Varying an antibody interface against a PadR family protein

The target was a transcription regulator PadR N-terminal domain-containing protein: MNTDNAKSQMRKGMLEYCVLLLLSRQASYATDIIAQLKEAELIVVEGTLYPLLSRLKKDGLLSYQWQESTQGPPRKYYELTEDGRTALQELNSAWAQLTRTVDLLKQNQV

The starting binder was an antibody Fv, with heavy and light variable domains: VH: EVQLVQSGAEVKKPGSSVKVSCKASGYTFTSSDMSWVRQAPGQGLEWMGEIFPEEDESYYAQKFQGRVTITADESTSTAYMELSSLRSEDTAVYYCARDGDDGIPAAYWGQGTLVTVSS VL: NFMLTQPHSVSESPGKTVTISCTRSSGSFSYGAVQWYQQRPGSAPTTVIYRIDKRLSGVPDRFSGSIDSSSNSASLTISGLKTEDEADYYCQSFVYSTFHEVFGGGTKLTVL

Here is the predicted structure of the unmutated complex.
């Protein structure tokens, strides 16, 4: 088993959930989302985030508005929709169940 | 008023390349993502990839990775799909599609471009 | 990766109701991750249903979409069938882990 590949796959599976978590706290530009993911030690390449944001938007889990900018063209300002908050609640529950299961398996030897 | 107009039909030989254009009008070109979908004769729809014009980034289906290049030219409001190393099974109608407002998937479709690959 | 399976063809008389299924081979449908497209002969596809059950502007309210988690399938239902509804219908979803879009094989609807 290549442990670097396994770590990468685990982080990719979390990215959707982490993006929804960030947007539930405040609306953000994509660059702010990247910065926050990096601060949380989740390494993200911009080419990975934009397809994800596009899919979440297509699914109706987030929306954006064009924000005026004095420094260039308008930029997309993302926010979580009501459906996105509902999806996040289900993901929160799924994550809690997963972490309980893993913790039990790590502890349980019988 | 949103319109997507594609380039005309093409006949190509195996091993060559084709570049299909999709000219957009009636909206700000970089405001929506654009997908490419093909349909072989008598077959279903097959997603090829997508471009994010504002970010100038493209993403491809694994089946086409290495053979397809999707680009955009903001100055002419035109997206392009280039498929190389053509084979007879690449004979298909090629469509561009644009997301609608609020991210509605593929709300607008081009008229399609027939590409025929024959010896 | 997963596949979307649709019946190859369905037929029904004008005025009746038809349901076209779209079954996902593995994993669950994501929130909002099902679209339906109509393609009349010789024409480009057009969007009918997006985000499971929402109609695109201009689509008649006799078109509806739904999901059944127990069978892991999505459905397009057309009531009050008209001859103009005769077309191929495709469901579509995507794979979050790879960002690929997946289409069903298509269903030919005949109205006779």
């Amino acid at each position: 088993m290549n442990t670097d590949n396994a770590k990468s796959q685990m982080r990719k599976g979390m990215l959707e959930y982490c993006v929804l978590l960030l947007l539930s706290r405040q609306a953000s530009y994509a660059t702010d989302i990247i910065a926050q993911l990096k601060e949380a030690e989740l390494i993200v390449v911009e080419g990975t985030l934009y397809p994800l944001l596009s899919r979440l938007k297509k699914d109706g889990l987030l929306s954006y508005q064009w924000q005026e900018s004095t420094q260039g063209p308008p930029r997309k300002y993302y926010e979580l929709t009501e459906d996105g908050r509902t999806a996040l609640q289900e993901l929160n529950s799924a994550w809690a169940q997963l972490t309980r299961t893993v913790d039990l398996l790590k502890q349980n030897q019988v | 008023e949103v319109q997507l107009v594609q380039s005309g039909a093409e006949v190509k030989k195996p091993g060559s390349s084709v570049k299909v254009s999709c000219k957009a009008s009636g909206y700000t070109f970089t405001s929506s993502d654009m997908s490419w979908v093909r349909q072989a004769p008598g077959q279903g729809l097959e997603w090829m990839g997508e471009i994010f014009p504002e970010e100038d980034e493209s993403y491809y289906a694994q089946k086409f990775q290495g053979r397809v290049t999707i680009t955009a030219d903001e100055s002419t409001s035109t997206a392009y799909m280039e498929l190389s190393s053509l084979r007879s099974e690449d004979t298909a109608v090629y469509y561009c599609a644009r997301d609608g407002d609020d991210g509605i998937p593929a709300a607008y479709w081009g008229q399609g471009t027939l590409v025929t690959v024959s010896s | 990766n997963f596949m979307l399976t649709q019946p190859h063809s369905v037929s029904e008389s004008p005025g009746k109701t038809v349901t076209i299924s779209c079954t996902r081979s593995s994993g669950s449908f994501s929130y909002g991750a099902v679209q339906w497209y109509q393609q009349r002969p010789g024409s480009a596809p057009t969007t009918v249903i997006y985000r499971i059950d929402k109609r695109l502007s201009g689509v008649p309210d006799r078109f509806s979409g739904s999901i059944d988690s127990s069978s892991n399938s999505a459905s397009l239902t057309i009531s009050g069938l008209k001859t103009e509804d005769e077309a191929d219908y495709y469901c579509q979803s995507f794979v979050y882990s790879t960002f690929h879009e997946v289409f069903g094989g298509g269903t030919k609807l005949t109205v006779l």

The site centred on a target helix bearing Tyr50, Pro51 and Leu52, followed by Ser54 and the charged Arg55, Lys57, Lys58 and Asp59. Nearby strands supplied Trp66 and Lys76, while Leu61 and Ala87 formed a nonpolar patch. Binder residues carry H: or L: for the heavy or light chain, target residues have no prefix, and numbering is sequential along each chain. Every structure and outcome here was computed, with nothing measured in a laboratory. Each mutant was compared with the baseline, meaning the best design up to that point.

The first mutant was H:Phe52Gln + H:Asp99Lys. H:Phe52, in the CDR-H2 loop, rested against Pro51 and Ser54, and H:Asp99, in CDR-H3, formed a salt bridge with Lys58. Computed binding went down sharply, and the pair was dropped. The mutant could not be placed reliably on the target. Losing an aromatic surface and setting a positive charge opposite Lys58 were both plausible causes, but their shares could not be separated.

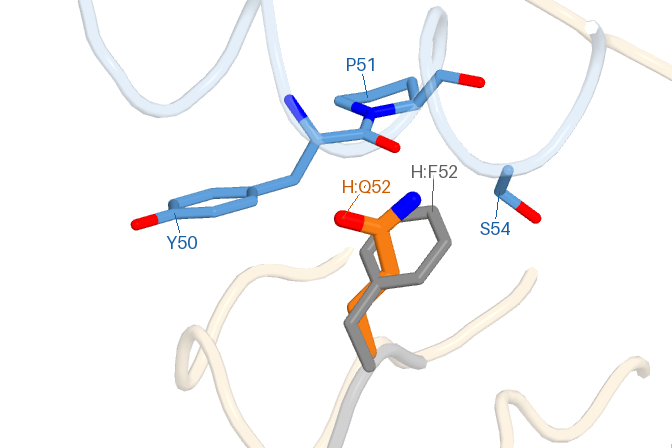
H:Phe52Gln is overlaid on the baseline pose, with the old side chain in gray, the new one in orange, and target residues Tyr50, Pro51 and Ser54 in blue. These views use one predicted model apiece and draw its polar contacts as dashes; only those that persist from model to model count as bonds in the text.

H:Asp99Leu + L:Tyr31His changed the same partner of Lys58, along with a CDR-L1 tyrosine that lay against Leu61, Ala87 and Glu90 and hydrogen-bonded to Glu90. The predicted effect was negative, so the baseline stood. Again no dependable pose emerged. Leucine cannot pair with a lysine's charge, and histidine offers less nonpolar surface than tyrosine, so either might have been responsible.

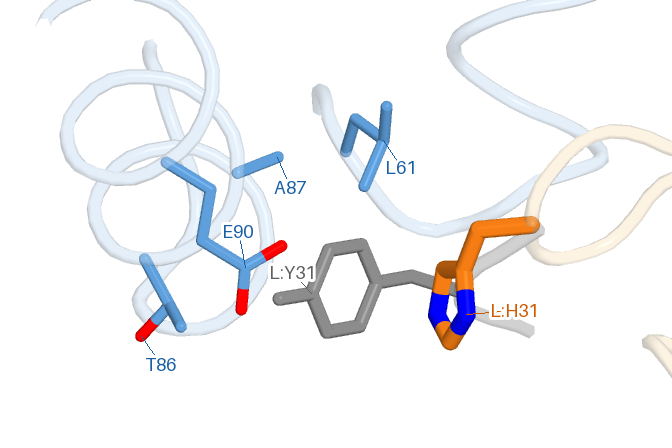
L:Tyr31His is shown with Leu61, Ala87 and Glu90.

Next came L:Tyr31Phe + L:Phe94Tyr, which removed the hydroxyl bonded to Glu90 and added one to a CDR-L3 ring lying against Arg55. Computed binding stayed about level, and neither substitution was kept. L:Phe31 preserved the old packing, while L:Tyr94 touched Arg55 and Lys58 and hydrogen-bonded to Asp59. H:Tyr59 also reached Gly47. The substitutions could have been individually neutral or could have cancelled out.

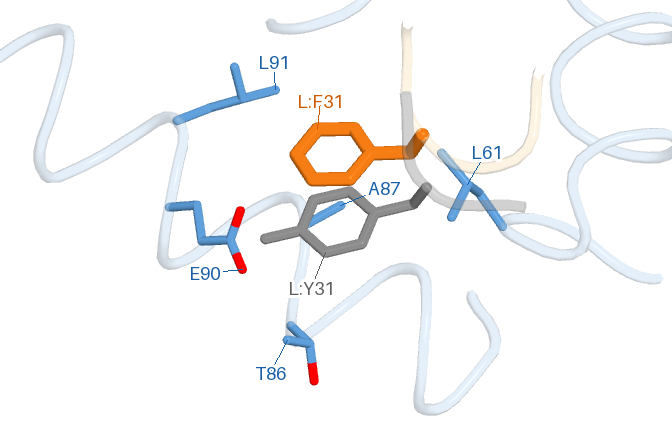
L:Tyr31Phe appears among Leu61, Ala87, Glu90 and Leu91.

L:Phe94Tyr was then made alone, at the ring beside Arg55. Its predicted effect was neutral, leaving the baseline in place. The tyrosine touched Arg55 and Lys58 without bonding to Asp59, and elsewhere H:Glu54 gained a salt bridge with Lys76. In this setting the hydroxyl seemed to be accommodated without being useful.

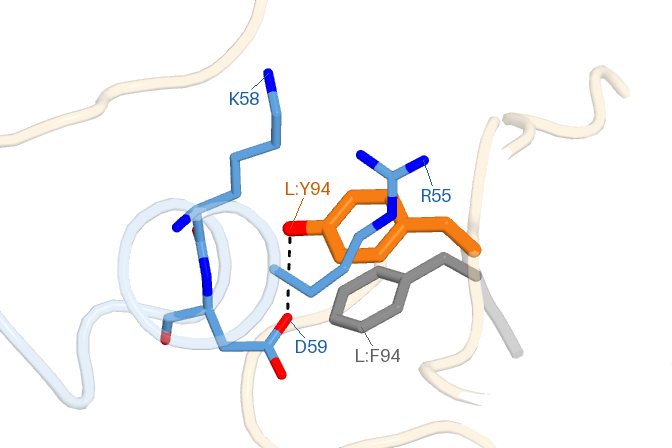
L:Phe94Tyr is drawn beside Arg55, Lys58 and Asp59.

L:Tyr31Phe alone took away the hydroxyl that met Glu90. Computed binding was essentially unchanged, and the tyrosine stayed. Phenylalanine still covered Leu61 and Ala87 but left Glu90, while H:Glu57 came against Tyr50. This suggested that the bond to Glu90 was dispensable, as surface hydrogen bonds often are when water can replace them.

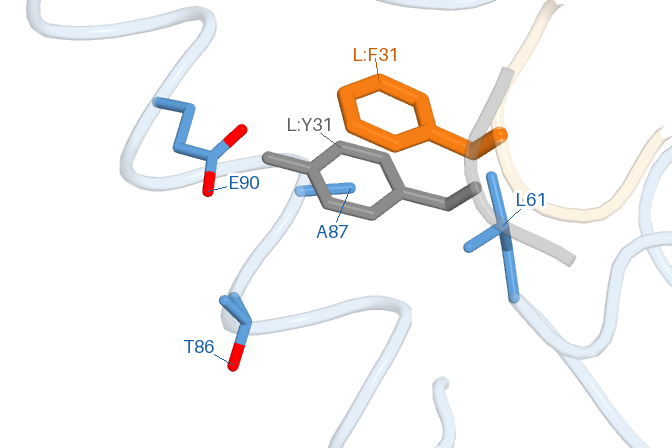
The single substitution L:Tyr31Phe is shown near Leu61, Ala87 and Glu90.

H:Thr30Ile altered a CDR-H1 residue that only grazed Trp66. There was no appreciable predicted effect, and it was not adopted. Isoleucine did settle against Trp66, but this peripheral contact perhaps buried too little surface to matter.

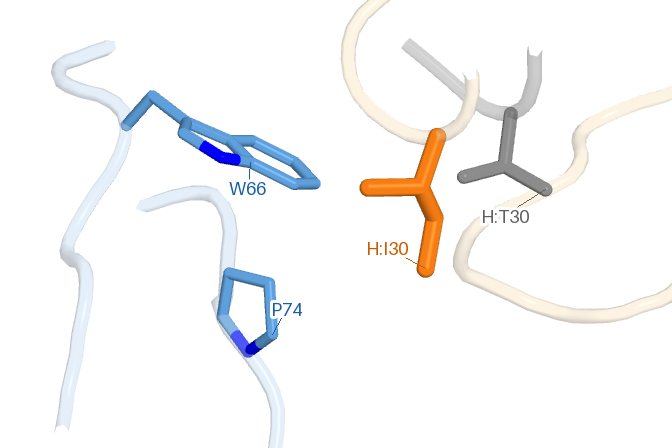
H:Thr30Ile is pictured with Trp66 and Pro74.

H:Phe52Val exchanged the ring over Pro51 and Ser54 for a small, branched side chain. Computed binding went down, and phenylalanine was retained. No trustworthy pose was available to inspect. Since valine is also nonpolar, the position probably needed the reach or flat face of a ring, a shape that stacks well on proline.

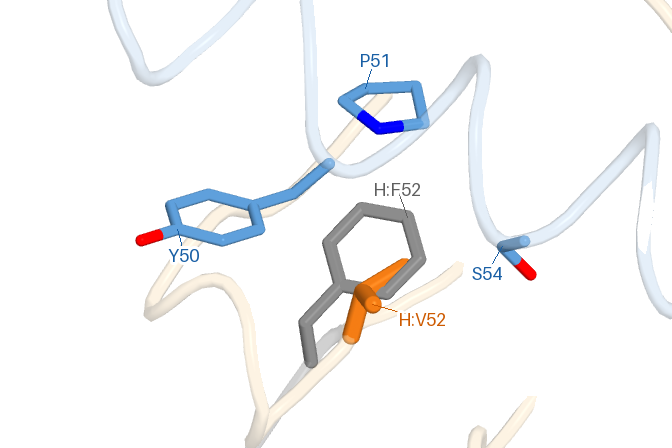
H:Phe52Val is overlaid on the baseline pose beside Tyr50, Pro51 and Ser54.

H:Glu54His replaced a CDR-H2 glutamate that leaned on Trp66. The predicted effect was positive, and this mutant became the baseline. Histidine lay against both Trp66 and Lys76 and hydrogen-bonded to the backbone of Pro74. Elsewhere H:Glu57 met Tyr50, and H:Asp33 lost its hydrogen bond to Ser54. A ring with polar nitrogens likely suited this spot better than a carboxylate, because it could pack against tryptophan while bonding to the main chain.

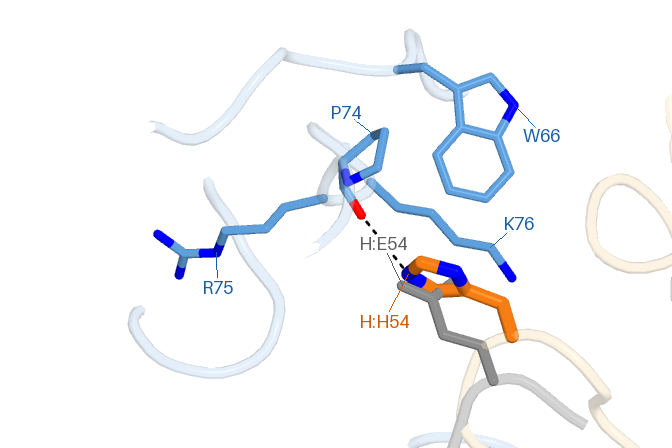
H:Glu54His is shown with Trp66, Pro74 and Lys76.

On that background, H:Tyr59Pro changed another CDR-H2 ring that rested on Pro51. Computed binding fell, and the substitution was discarded. Proline only brushed Pro51 and Arg55. Although H:Asp33 regained Ser54, H:His54 lost Pro74 and Lys76, and H:Glu57 left Tyr50. Beyond removing the aromatic contact, proline's restricted backbone may have shifted the loop.

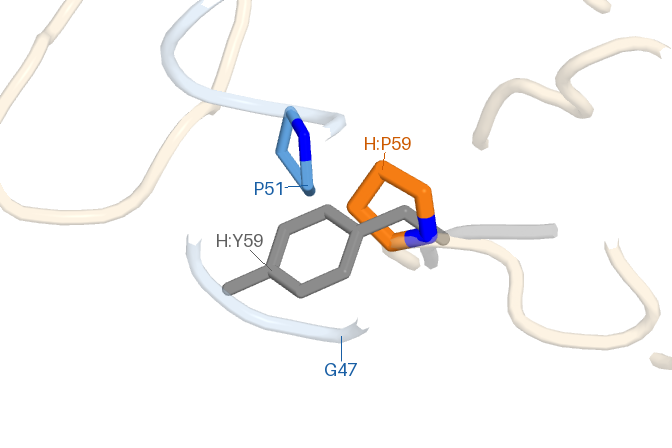
H:Tyr59Pro appears next to Gly47 and Pro51.

L:Phe99Leu changed a CDR-L3 residue that touched Thr48, Pro51 and Leu52 and bonded through its backbone to Arg55. Computed binding went up, and leucine joined H:His54 in the baseline. It kept the backbone bond and fitted against Pro51, Leu52 and Arg55. In CDR-L1, L:Ser30 and the backbones of L:Gly32 and L:Ala33 gained hydrogen bonds to Asp59, while in the heavy chain H:Glu50 lost its salt bridge with Lys58. The smaller side chain possibly let the light chain sit closer to the helix.

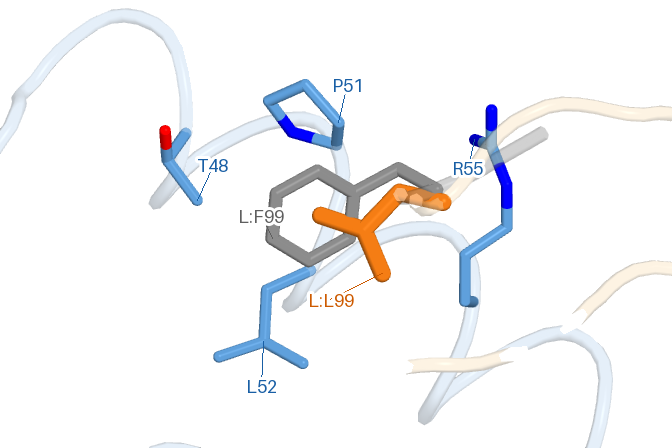
L:Phe99Leu is drawn with Thr48, Pro51, Leu52 and Arg55.

L:Phe94Tyr was made again in this baseline, where the phenylalanine touched both Arg55 and Asp59. The predicted effect was strongly negative, and the mutant was set aside. Tyrosine contacted Arg55 and Lys58, and the new CDR-L1 bonds to Asp59 all disappeared, although H:Glu50 regained Lys58 and H:Tyr59 reached Gly47. A hydroxyl tolerated earlier may have had no room once CDR-L1 had closed around Asp59. The same substitution could thus behave very differently on different backgrounds.

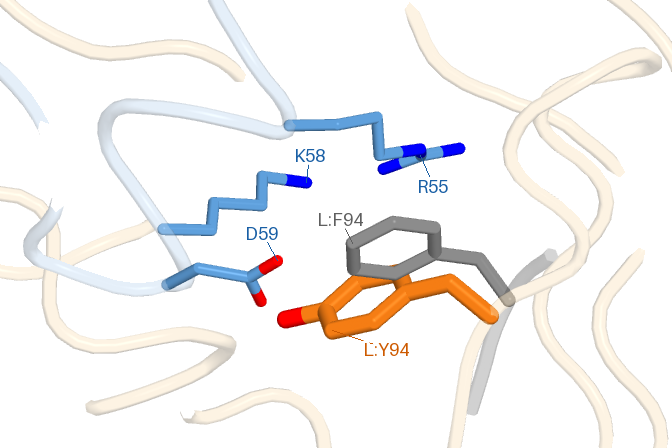
L:Phe94Tyr is pictured among Arg55, Lys58 and Asp59.

L:Phe94Asn put a smaller, polar side chain in place of that ring beside Arg55 and Asp59. Computed binding held roughly steady, so the baseline was unchanged. Asparagine kept contact with Arg55, and H:Glu50 switched its salt bridge from Arg55 to Lys58. L:Ser30 and L:Gly32 released Asp59, but L:Ala33 held on. Extra bulk at position 94 therefore seemed more costly here than loss of the ring.

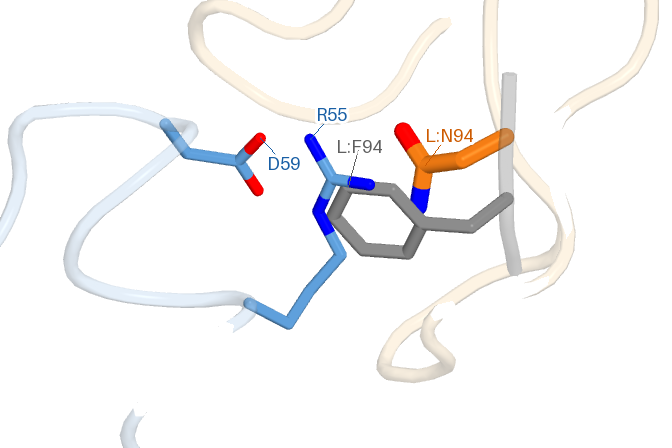
L:Phe94Asn is shown beside Arg55 and Asp59.

H:Glu57Tyr + L:Ala33Ser involved both chains. The CDR-H2 glutamate lay against Tyr50, close to the similarly charged Glu46, and the CDR-L1 alanine bonded to Asp59 through its backbone. The predicted effect was positive, and both substitutions were carried forward. H:Tyr57 packed against Gly47 and Tyr50 and hydrogen-bonded to the Gly47 backbone, while L:Ser33 bonded to Arg55 and Asp59. H:Asp33 recovered Ser54, H:Glu50 moved from Arg55 to Lys58, and H:Asp99 added packing against Lys58, whereas L:Ser30 and L:Gly32 lost Asp59. Relief of charge repulsion, better packing and the serine's bonds could all have helped, but neither substitution was tested alone.

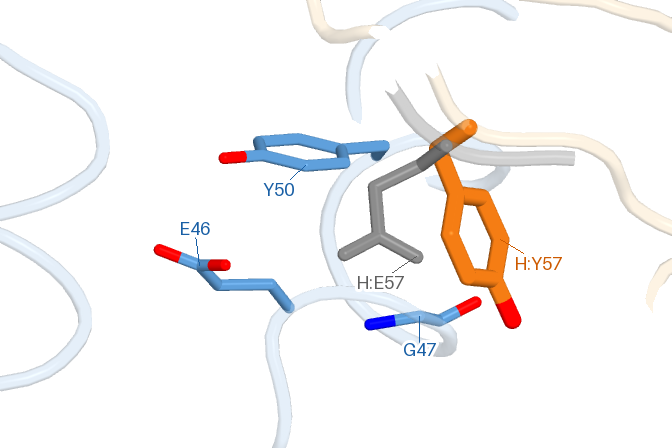
H:Glu57Tyr appears with Glu46, Gly47 and Tyr50.

L:Tyr31Asn + L:Arg51Ser followed. By then L:Tyr31 hydrogen-bonded to Glu16 and lay against Glu16, Leu61, Ala87 and Leu91. L:Arg51, in CDR-L2, bonded to the backbones of Lys57 and Lys58 and touched Asp59 and Gly60. Computed binding dropped steeply, and the pair was rejected. Asparagine scarcely reached Asp59, and L:Ser51 found no stable partner. L:Ser33 lost its bonds too, and H:Asp99 its packing on Lys58. Shortening both side chains probably loosened the light chain's hold on the nonpolar patch and the helix end, though the cost of each remained unknown.

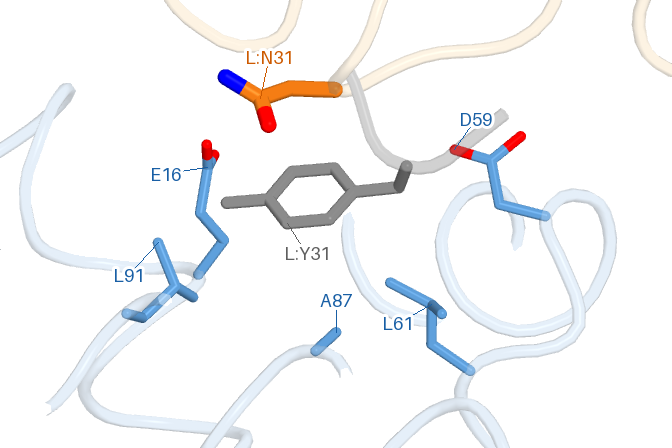
L:Tyr31Asn is drawn with Glu16, Asp59, Leu61, Ala87 and Leu91.

H:Tyr57His replaced the ring that covered Gly47 and Tyr50 and bonded to the Gly47 backbone. The predicted effect was about neutral, and tyrosine was kept. Histidine preserved the packing without the hydrogen bond, and L:Arg51 slipped off Gly60. That bond thus appeared unnecessary, with either uncharged ring serving about equally well.

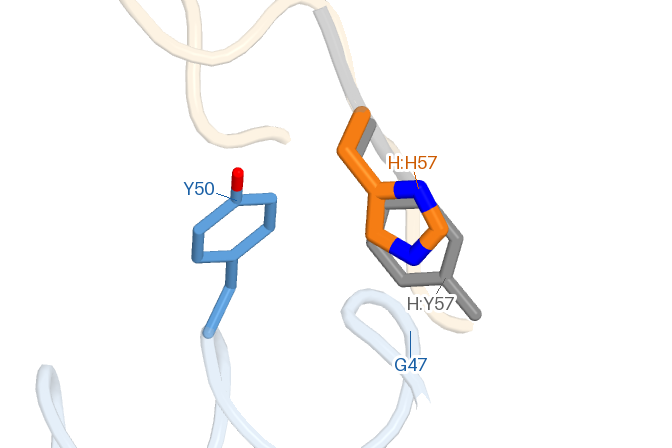
H:Tyr57His is shown next to Gly47 and Tyr50.

The best design overall carried H:Glu54His + H:Glu57Tyr + L:Ala33Ser + L:Phe99Leu. Its computed binding was far above that of the starting antibody, and its interface was modelled with confidence.

Its sequence was: VH: EVQLVQSGAEVKKPGSSVKVSCKASGYTFTSSDMSWVRQAPGQGLEWMGEIFPHEDYSYYAQKFQGRVTITADESTSTAYMELSSLRSEDTAVYYCARDGDDGIPAAYWGQGTLVTVSS VL: NFMLTQPHSVSESPGKTVTISCTRSSGSFSYGSVQWYQQRPGSAPTTVIYRIDKRLSGVPDRFSGSIDSSSNSASLTISGLKTEDEADYYCQSFVYSTLHEVFGGGTKLTVL

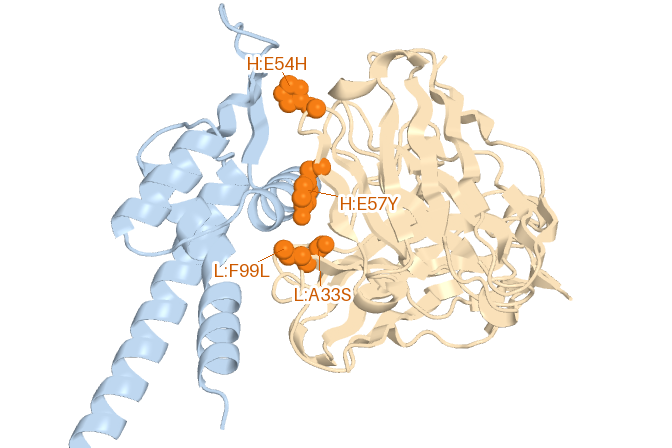
The whole final complex shows the target in pale blue and the binder in pale orange, with side chains that differ from the start as orange spheres.

In the heavy chain, the predictions favored rings along CDR-H2: H:Phe52 and H:Tyr59 over Pro51, histidine at H:54 against Trp66 and Lys76, and tyrosine or histidine at H:57 against Gly47 and Tyr50. In the light chain, they preferred leucine to phenylalanine at L:99 beside Leu52, and they accepted tyrosine or, in the starting background, phenylalanine at L:31 over Leu61 and Ala87.

Around the charged end of the helix, the favored design placed the acidic H:Glu50, H:Asp99 and L:Glu101 at Lys58. It also offered the small hydroxyl of L:Ser33 to Arg55 and Asp59, the hydroxyl of L:Tyr96 to Asp59, and the long side chain of L:Arg51 to the target backbone. These roles were less certain, because none of these residues was varied alone.

The predictions argued against valine at H:52, proline at H:59, shortening L:31 and L:51 together, and tyrosine at L:94 once L:Leu99 was present. Both mutants that removed the acid from H:99 also fared poorly, though each carried another substitution. Overall, computed binding was highest when well-fitted rings covered the nonpolar surface, acids faced Lys58, and the light chain had room to engage Asp59.